The tyrosine recombinase XerD from Lacticaseibacillus casei poses a problem of mixed chemistry. At this site, leucines and other nonpolar side chains lie among histidines, arginines, lysines and acidic groups. A binder has to cover the greasy surface while offering partners to the polar groups it takes out of water.

Target sequence: MHGLIADFIHYLDVERGLARTTQVSYQQDLTTFMAWLSDQKQTTFPEDFGVIQAFLKHQNDTKAPASVSRMISALRKFYRFLLREGAIKSDPMTKIDTPKKAQHLPATLSGTEIDALMAKPDTTKPLGLRDRAIFELMYATGLRVSEVVGLRLDQLHLAMNLLQVTGKGDKERLVPISPQAADWVNRYLQESRPRLIKHQQPKAVFVNFHGHALTRQVIWKNLKAYIASVGIEKDVTPHTLRHSFATRLLENGADLRVVQELLGHSDISTTQIYTHLSNQHLVAVYHKTHPRG

Starting minibinder, 79 residues: MSLHELFSELVMLIEELEDLYDLLRKKERELERVGDKGSPEAREIREQIAMARKAIAQTEREMERVEREIERARERERQ

The predicted pose of the binder on its target:
């Protein structure tokens, strides 16, 4: 049981970009659930709604309504994760209504905070120039951390201000990139990457000091260090840039369906009429609505 | 909630919806691999697909609520 909670917290951190305080809150709530299950002689996470209902009744008797609501949200996300991982075959949380009050929202960065973060890496050094290019690319494109890690040289069309990106399920999409971000990636490719790869010929765009592809954990560790160094006290994760990207496009008037397509969410049922959205339309909306585009 | 927070909530819901569609696709592929479509295994996967579709519909309804709140907030700013 402990291992699955740890895997879930890692998933929230890497794949969902939830704030650290939210991750800690969910971990606390799930630990409380696990302790209660142990008292009930349960050795696995139950798929029986009755066990869930008994736990929630117990929590209602001892906790404030807001605390129980957060706990329901934590259990709902955890059980969806368990179903996704194959650890359970049915999700008992589908029988519980969604809480009405908004959940704790992920942090977003202001324009000033984005500018400070971008300027922090020391671009006179190979790793600093790489880190600047990574952050500029992430904010300019909204790419998932996994997509940045997996980005290959043959997917760059920087002269056209475009990337070809492979997303979940091997779905490919064209993603606009600002001329400014493209320039930073080009500078990395010309001035930093050759010094990092030496005699190797990796296909990955971004590499570590030894010339090997980066991991998601390394990008997160580096982002955290730069955030701390600029004095941003928000609980920022690698997905904060992606979330800030999408939020700013919507604020600037981008159509919801265009933002979904730019993020790679191609199968949203309410937006199926846009499944053949032209690349020219996406680029036009991007340039109109992206604050750095 | 502020207008910024409403847009942020909408983005969070969009990402939750993507996770649900990924789950749905994974289960649809699992069902395709089951040789006996009348088997208990196939029935169980179809139940998981139904639950995923219900969660998708619920998330889409929440997105519609947030979109209405955004529109009301924008109308107040125009007046």

The binder began with helix 1 making most of the contacts and helix 2 adding a smaller patch. All structures and binding effects described here were predicted by computer, and none was measured in a laboratory.

## Variant 1: Tyr21Glu

Tyr21, in binder helix 1, rested against target Asp267. The binder bearing Tyr21Glu was predicted to engage the target about as tightly as the starting design, which was kept. The glutamate only grazed target Ser266, so the ring's contact seemed to have contributed little.

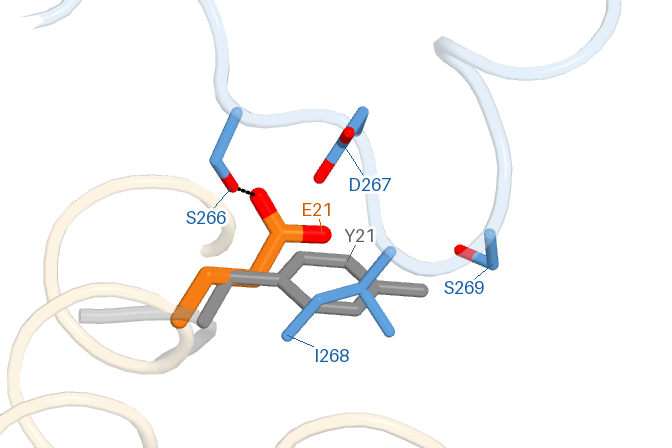
Tyr21Glu near target Ser266 and Asp267, with the old side chain gray, the new one orange and target residues blue. Here and below, any dashes link polar atoms that lie close in one sampled model; the discussion ignores those that don't recur across predictions.

## Variant 2: Ile14Tyr

Ile14, in helix 1, nestled among target Leu256, Gln260 and His265. With Ile14Tyr, predicted affinity decreased, and the mutation was dropped. The variant could not be placed reliably on the target. One possible reason is that a long, polar-tipped ring did not fit the space occupied by isoleucine.

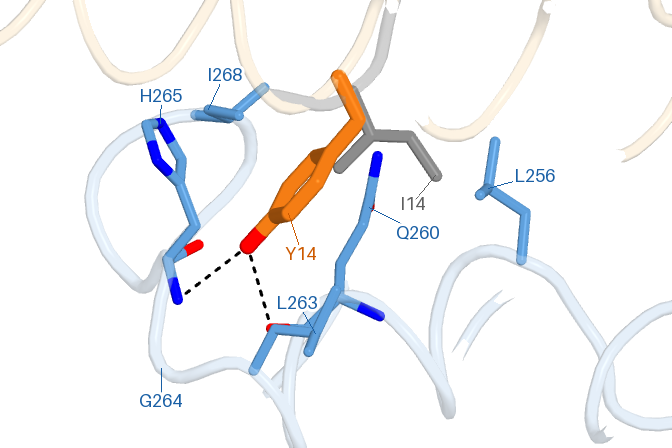
Ile14Tyr with target Leu256, Gln260 and His265.

## Variant 3: Arg25Gln + Ala55Lys

Arg25 in helix 1 formed a salt bridge with target Asp267, while Ala55 in helix 2 just reached target Arg80. Against the starting design, Arg25Gln + Ala55Lys was predicted to leave binding essentially unchanged, and neither mutation was kept. Gln25 found no lasting partner, and Lys55 sat near the like charge of target Arg76. Both changes looked unfavorable, so the contacts did not explain the tolerance.

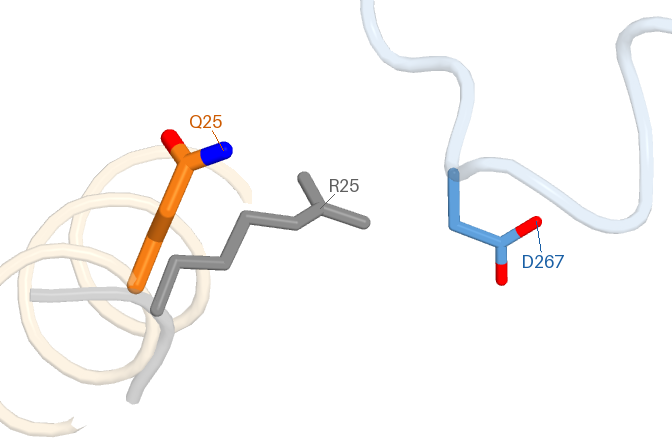
Arg25Gln with target Asp267.

## Variant 4: Asp22Tyr

Asp22, in helix 1, paired its charge with target Lys168. The binder bearing Asp22Tyr was modelled as holding the target about as tightly as the starting design, which stayed in place. The tyrosine lay against target Arg84 and Lys168, and this packing may have offset the lost salt bridge.

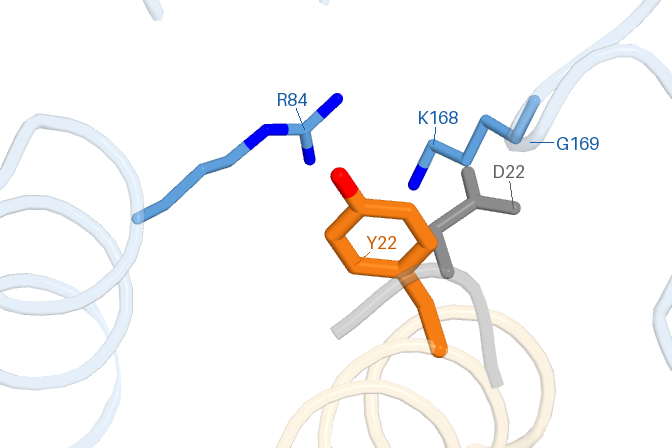
Asp22Tyr with target Arg84 and Lys168.

## Variant 5: Ala55Ile

The small Ala55 of helix 2 made only glancing contact with target Arg80. With Ala55Ile, computed affinity increased, and this became the best design so far. Isoleucine reached target Asp91 and Thr94, while binder Glu15 gained a hydrogen bond to target His239 and binder Asp22 a salt bridge to target Arg84. The branched side chain probably filled a gap without bringing the positive charge that lysine had.

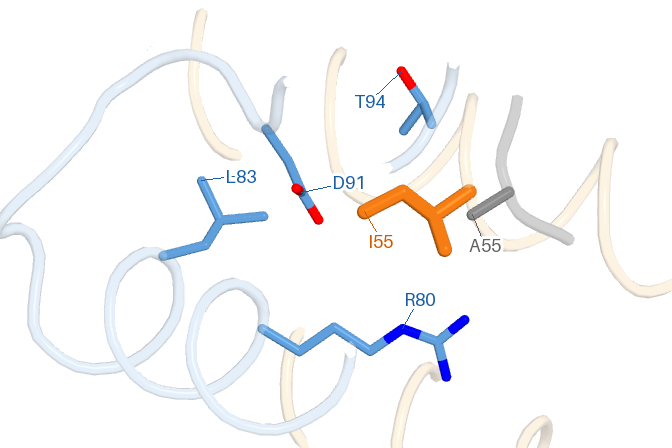
Ala55Ile with target Arg80, Asp91 and Thr94.

## Variant 6: Tyr21Thr

In the Ala55Ile design, Tyr21 of helix 1 lay across target Asp267, Ile268 and Ser269. Against that design, Tyr21Thr was predicted to make neither a better nor a poorer binder, and it was set aside. Threonine merely brushed target Asp267. As with glutamate, removing the ring cost little, a reminder that a visible contact need not supply much binding energy.

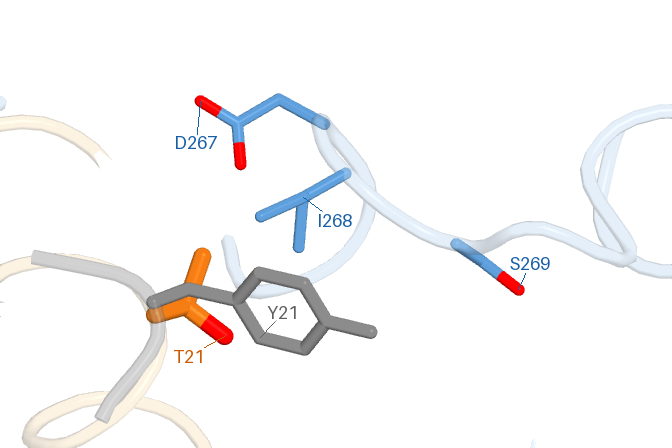
Tyr21Thr with target Asp267, Ile268 and Ser269.

## Variant 7: Arg74Ser

Arg74, late in helix 2, skimmed target Leu250, Glu251 and Gly253. The binder bearing Arg74Ser was expected to engage the target less tightly than the best design so far, and it was discarded. Serine made no stable contact, and binder Lys27 lost a hydrogen bond to the backbone of target Leu83. The arginine may have helped through longer-range attraction to target Glu251, or by favoring a helix more than serine does.

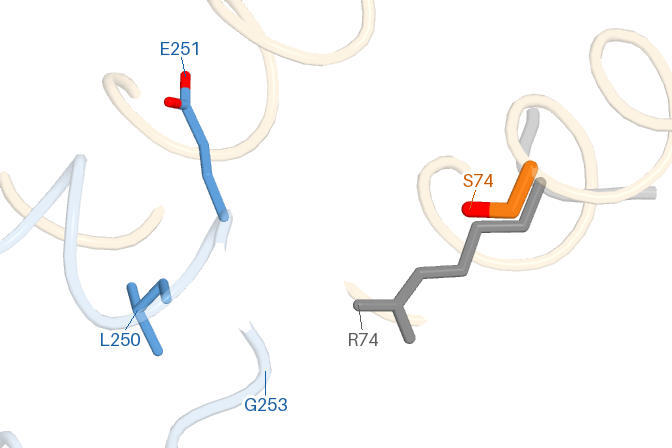
Arg74Ser with target Leu250, Glu251 and Gly253.

## Variant 8: Leu23Phe

Leu23, in helix 1, leaned on target Leu83 and Arg84. With Leu23Phe, modelled affinity fell, so leucine stayed. Phenylalanine touched the same partners, but binder Leu20 lost contact with target Arg80, and binder Asp22 lost its salt bridge to target Arg84. The larger ring probably disturbed its neighbors.

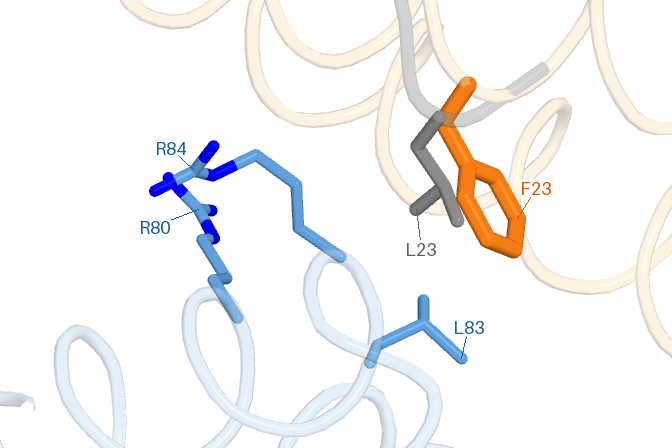
Leu23Phe with target Arg80, Leu83 and Arg84.

## Variant 9: His4Arg + Asp22Tyr

In helix 1, His4 hydrogen-bonded to target Thr108 and Glu251, and Asp22 paired with target Arg84. Against the best design so far, His4Arg + Asp22Tyr was predicted to give a poorer binder, and both were dropped. Arg4 formed a salt bridge with target Glu251, but lost Thr108 and approached the target's positive Arg248. Tyr22 gave up the salt bridge and lay against target Lys168. Suspicion fell on the arginine, although Asp22Tyr had proved neutral only before Ala55Ile was adopted.

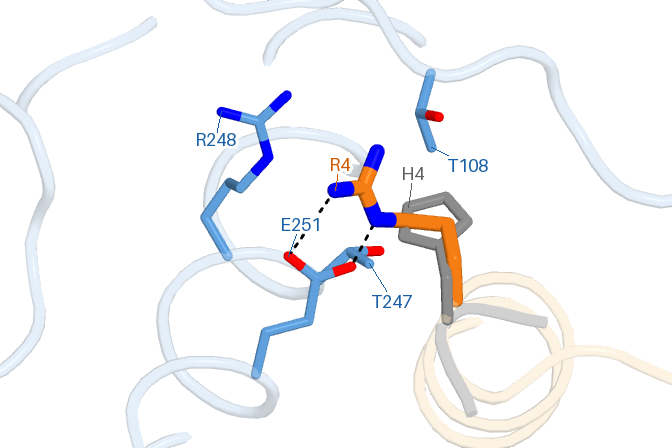
His4Arg with target Thr108, Arg248 and Glu251.

## Variant 10: Met1Ile + Glu16Ala

Met1, in the binder's opening loop, touched target Ala102, and Glu16 in helix 1 formed a salt bridge with target Arg80. With Met1Ile + Glu16Ala, predicted affinity dropped sharply, and the pair was rejected. No dependable bound arrangement emerged. Losing the charge pair was a plausible cause, but neither mutation was tested alone.

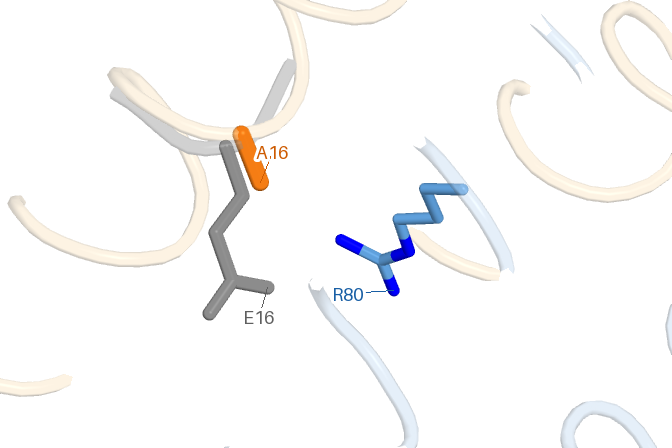
Glu16Ala with target Arg80, the variant superimposed on the earlier design's pose.

## Variant 11: Glu18Asp

Glu18, in helix 1, formed a salt bridge with target Arg144 and lay against target His265. The binder bearing Glu18Asp was predicted to engage the target far more tightly than the best design so far, and the mutation was carried forward with Ala55Ile. Aspartate kept both partners and added a salt bridge to target Lys168. Meanwhile, binder Glu15 moved its hydrogen bond from target His239 to His265. Shortening the side chain by one methylene apparently placed the same charge better between the target's basic groups.

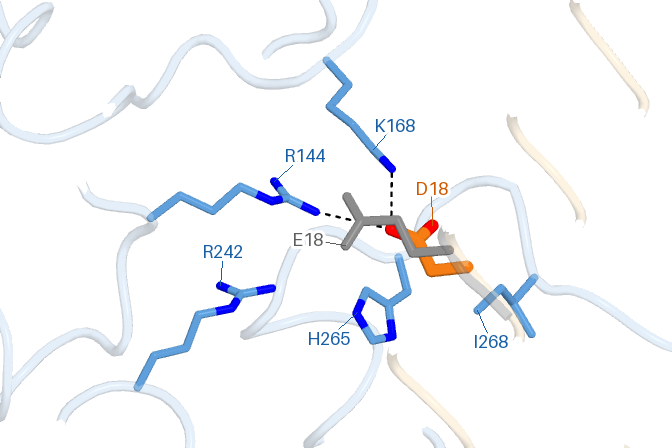
Glu18Asp with target Arg144, Lys168 and His265.

## Variant 12: Phe7Tyr + Lys54Leu

Phe7 in helix 1 covered target Leu250 and Glu251, while Lys54 in helix 2 hardly reached target Thr94. Against the best design so far, Phe7Tyr + Lys54Leu was predicted to yield a better binder, and both mutations were kept.

Tyr7 retained the old ring's partners, but the binder shifted on the target, and Leu54 settled against target Leu56, Lys57 and Asn60. Binder Glu16, Asp19 and Leu23 gained contacts with target Lys101, Pro99 and Asp97, respectively, while salt bridges to target Arg16 and Arg84 disappeared. New nonpolar packing by the leucine may have favored the shift, though the gain could not be assigned to either mutation alone.

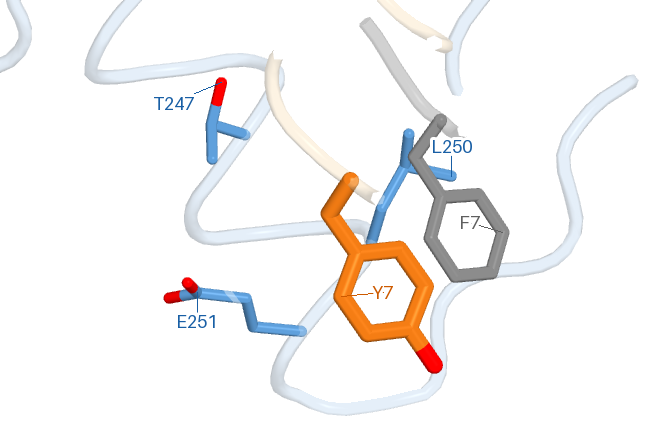
Phe7Tyr with target Thr247, Leu250 and Glu251.

## Variant 13: Leu10Met

Leu10, in helix 1, sat against target Leu250 and Leu256. With Leu10Met, computed affinity decreased greatly, so leucine was retained. Methionine met the same residues, but binder Glu15 lost its hydrogen bond to target His265, and binder Arg25 came near the like charge of target Lys171. A flexible, unbranched chain may have seated the helix less well, although these modest changes did not fully explain so large an effect.

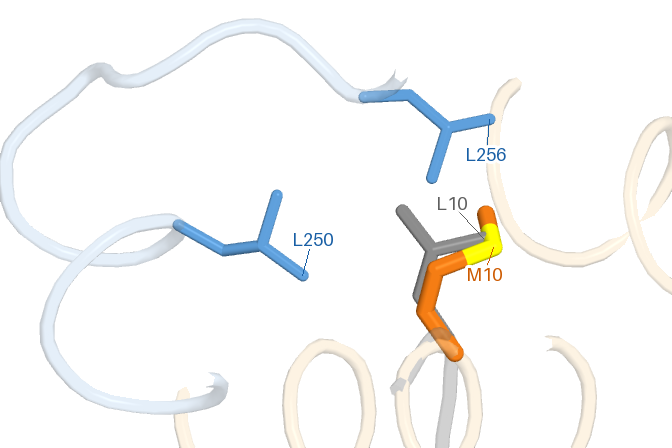
Leu10Met with target Leu250 and Leu256.

## Variant 14: Tyr7Phe + Glu15Asp

In helix 1, Tyr7 contacted target Leu250 and Glu251, while Glu15 paired with target Arg242 and hydrogen-bonded to target His265. Against the best design so far, Tyr7Phe + Glu15Asp was predicted to leave a far poorer binder, and it was not adopted. Phe7 kept the same partners. Asp15 held the salt bridge but switched its hydrogen bond to target His243, and binder His4 and Ser8 lost some contacts. The shorter acid may have pulled the helix out of position, but removal of the tyrosine hydroxyl could also have mattered.

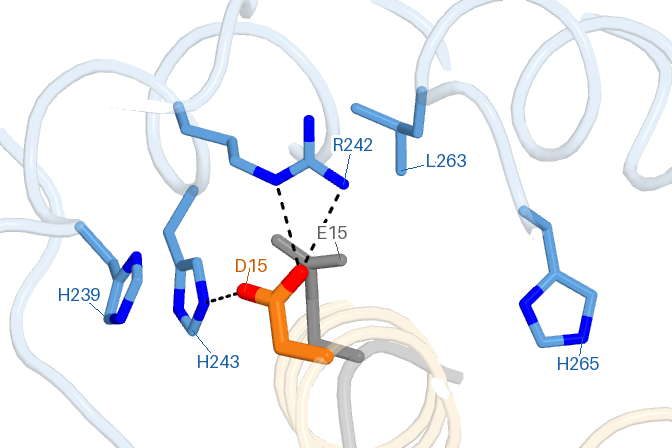
Glu15Asp with target Arg242, His243 and His265.

## The resulting design and what the predictions favor

The best design overall carried Phe7Tyr + Glu18Asp + Lys54Leu + Ala55Ile. It was predicted to bind far better than the start, with a confidently modelled interface.

Final sequence: MSLHELYSELVMLIEELDDLYDLLRKKERELERVGDKGSPEAREIREQIAMARLIIAQTEREMERVEREIERARERERQ

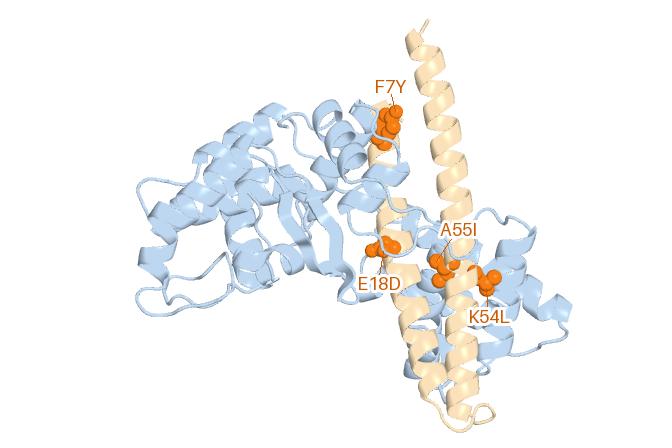
The final complex, with the target pale blue, the binder pale orange and the side chains that differ from the start as orange spheres.

The predictions favor a closely fitted, largely nonpolar stripe on helix 1. Binder Tyr7, Leu10, Val11 and Ile14 cover the surface around target Ala246, Leu250 and Leu256. Beside that stripe, they favor acids of suitable reach: the short Asp18 for target Arg144 and Lys168, and probably the longer Glu15 for target Arg242 and His265. Binder His4 appears well suited to target Thr108 and Glu251.

On helix 2, they favor substantial aliphatic side chains. Ile55 helped on its own and ended up against target Ile72 and Thr98, whereas Leu54, beside target Leu56, was introduced only together with Tyr7.

Binder positions 21 and 22 tolerated the single substitutions tried, at least before the binder shifted. The predictions argue against methionine at binder position 10, tyrosine at 14, phenylalanine at 23 and serine at 74. Evidence from paired mutations also counsels caution about placing arginine at 4, shortening the acid at 15 or removing it at 16.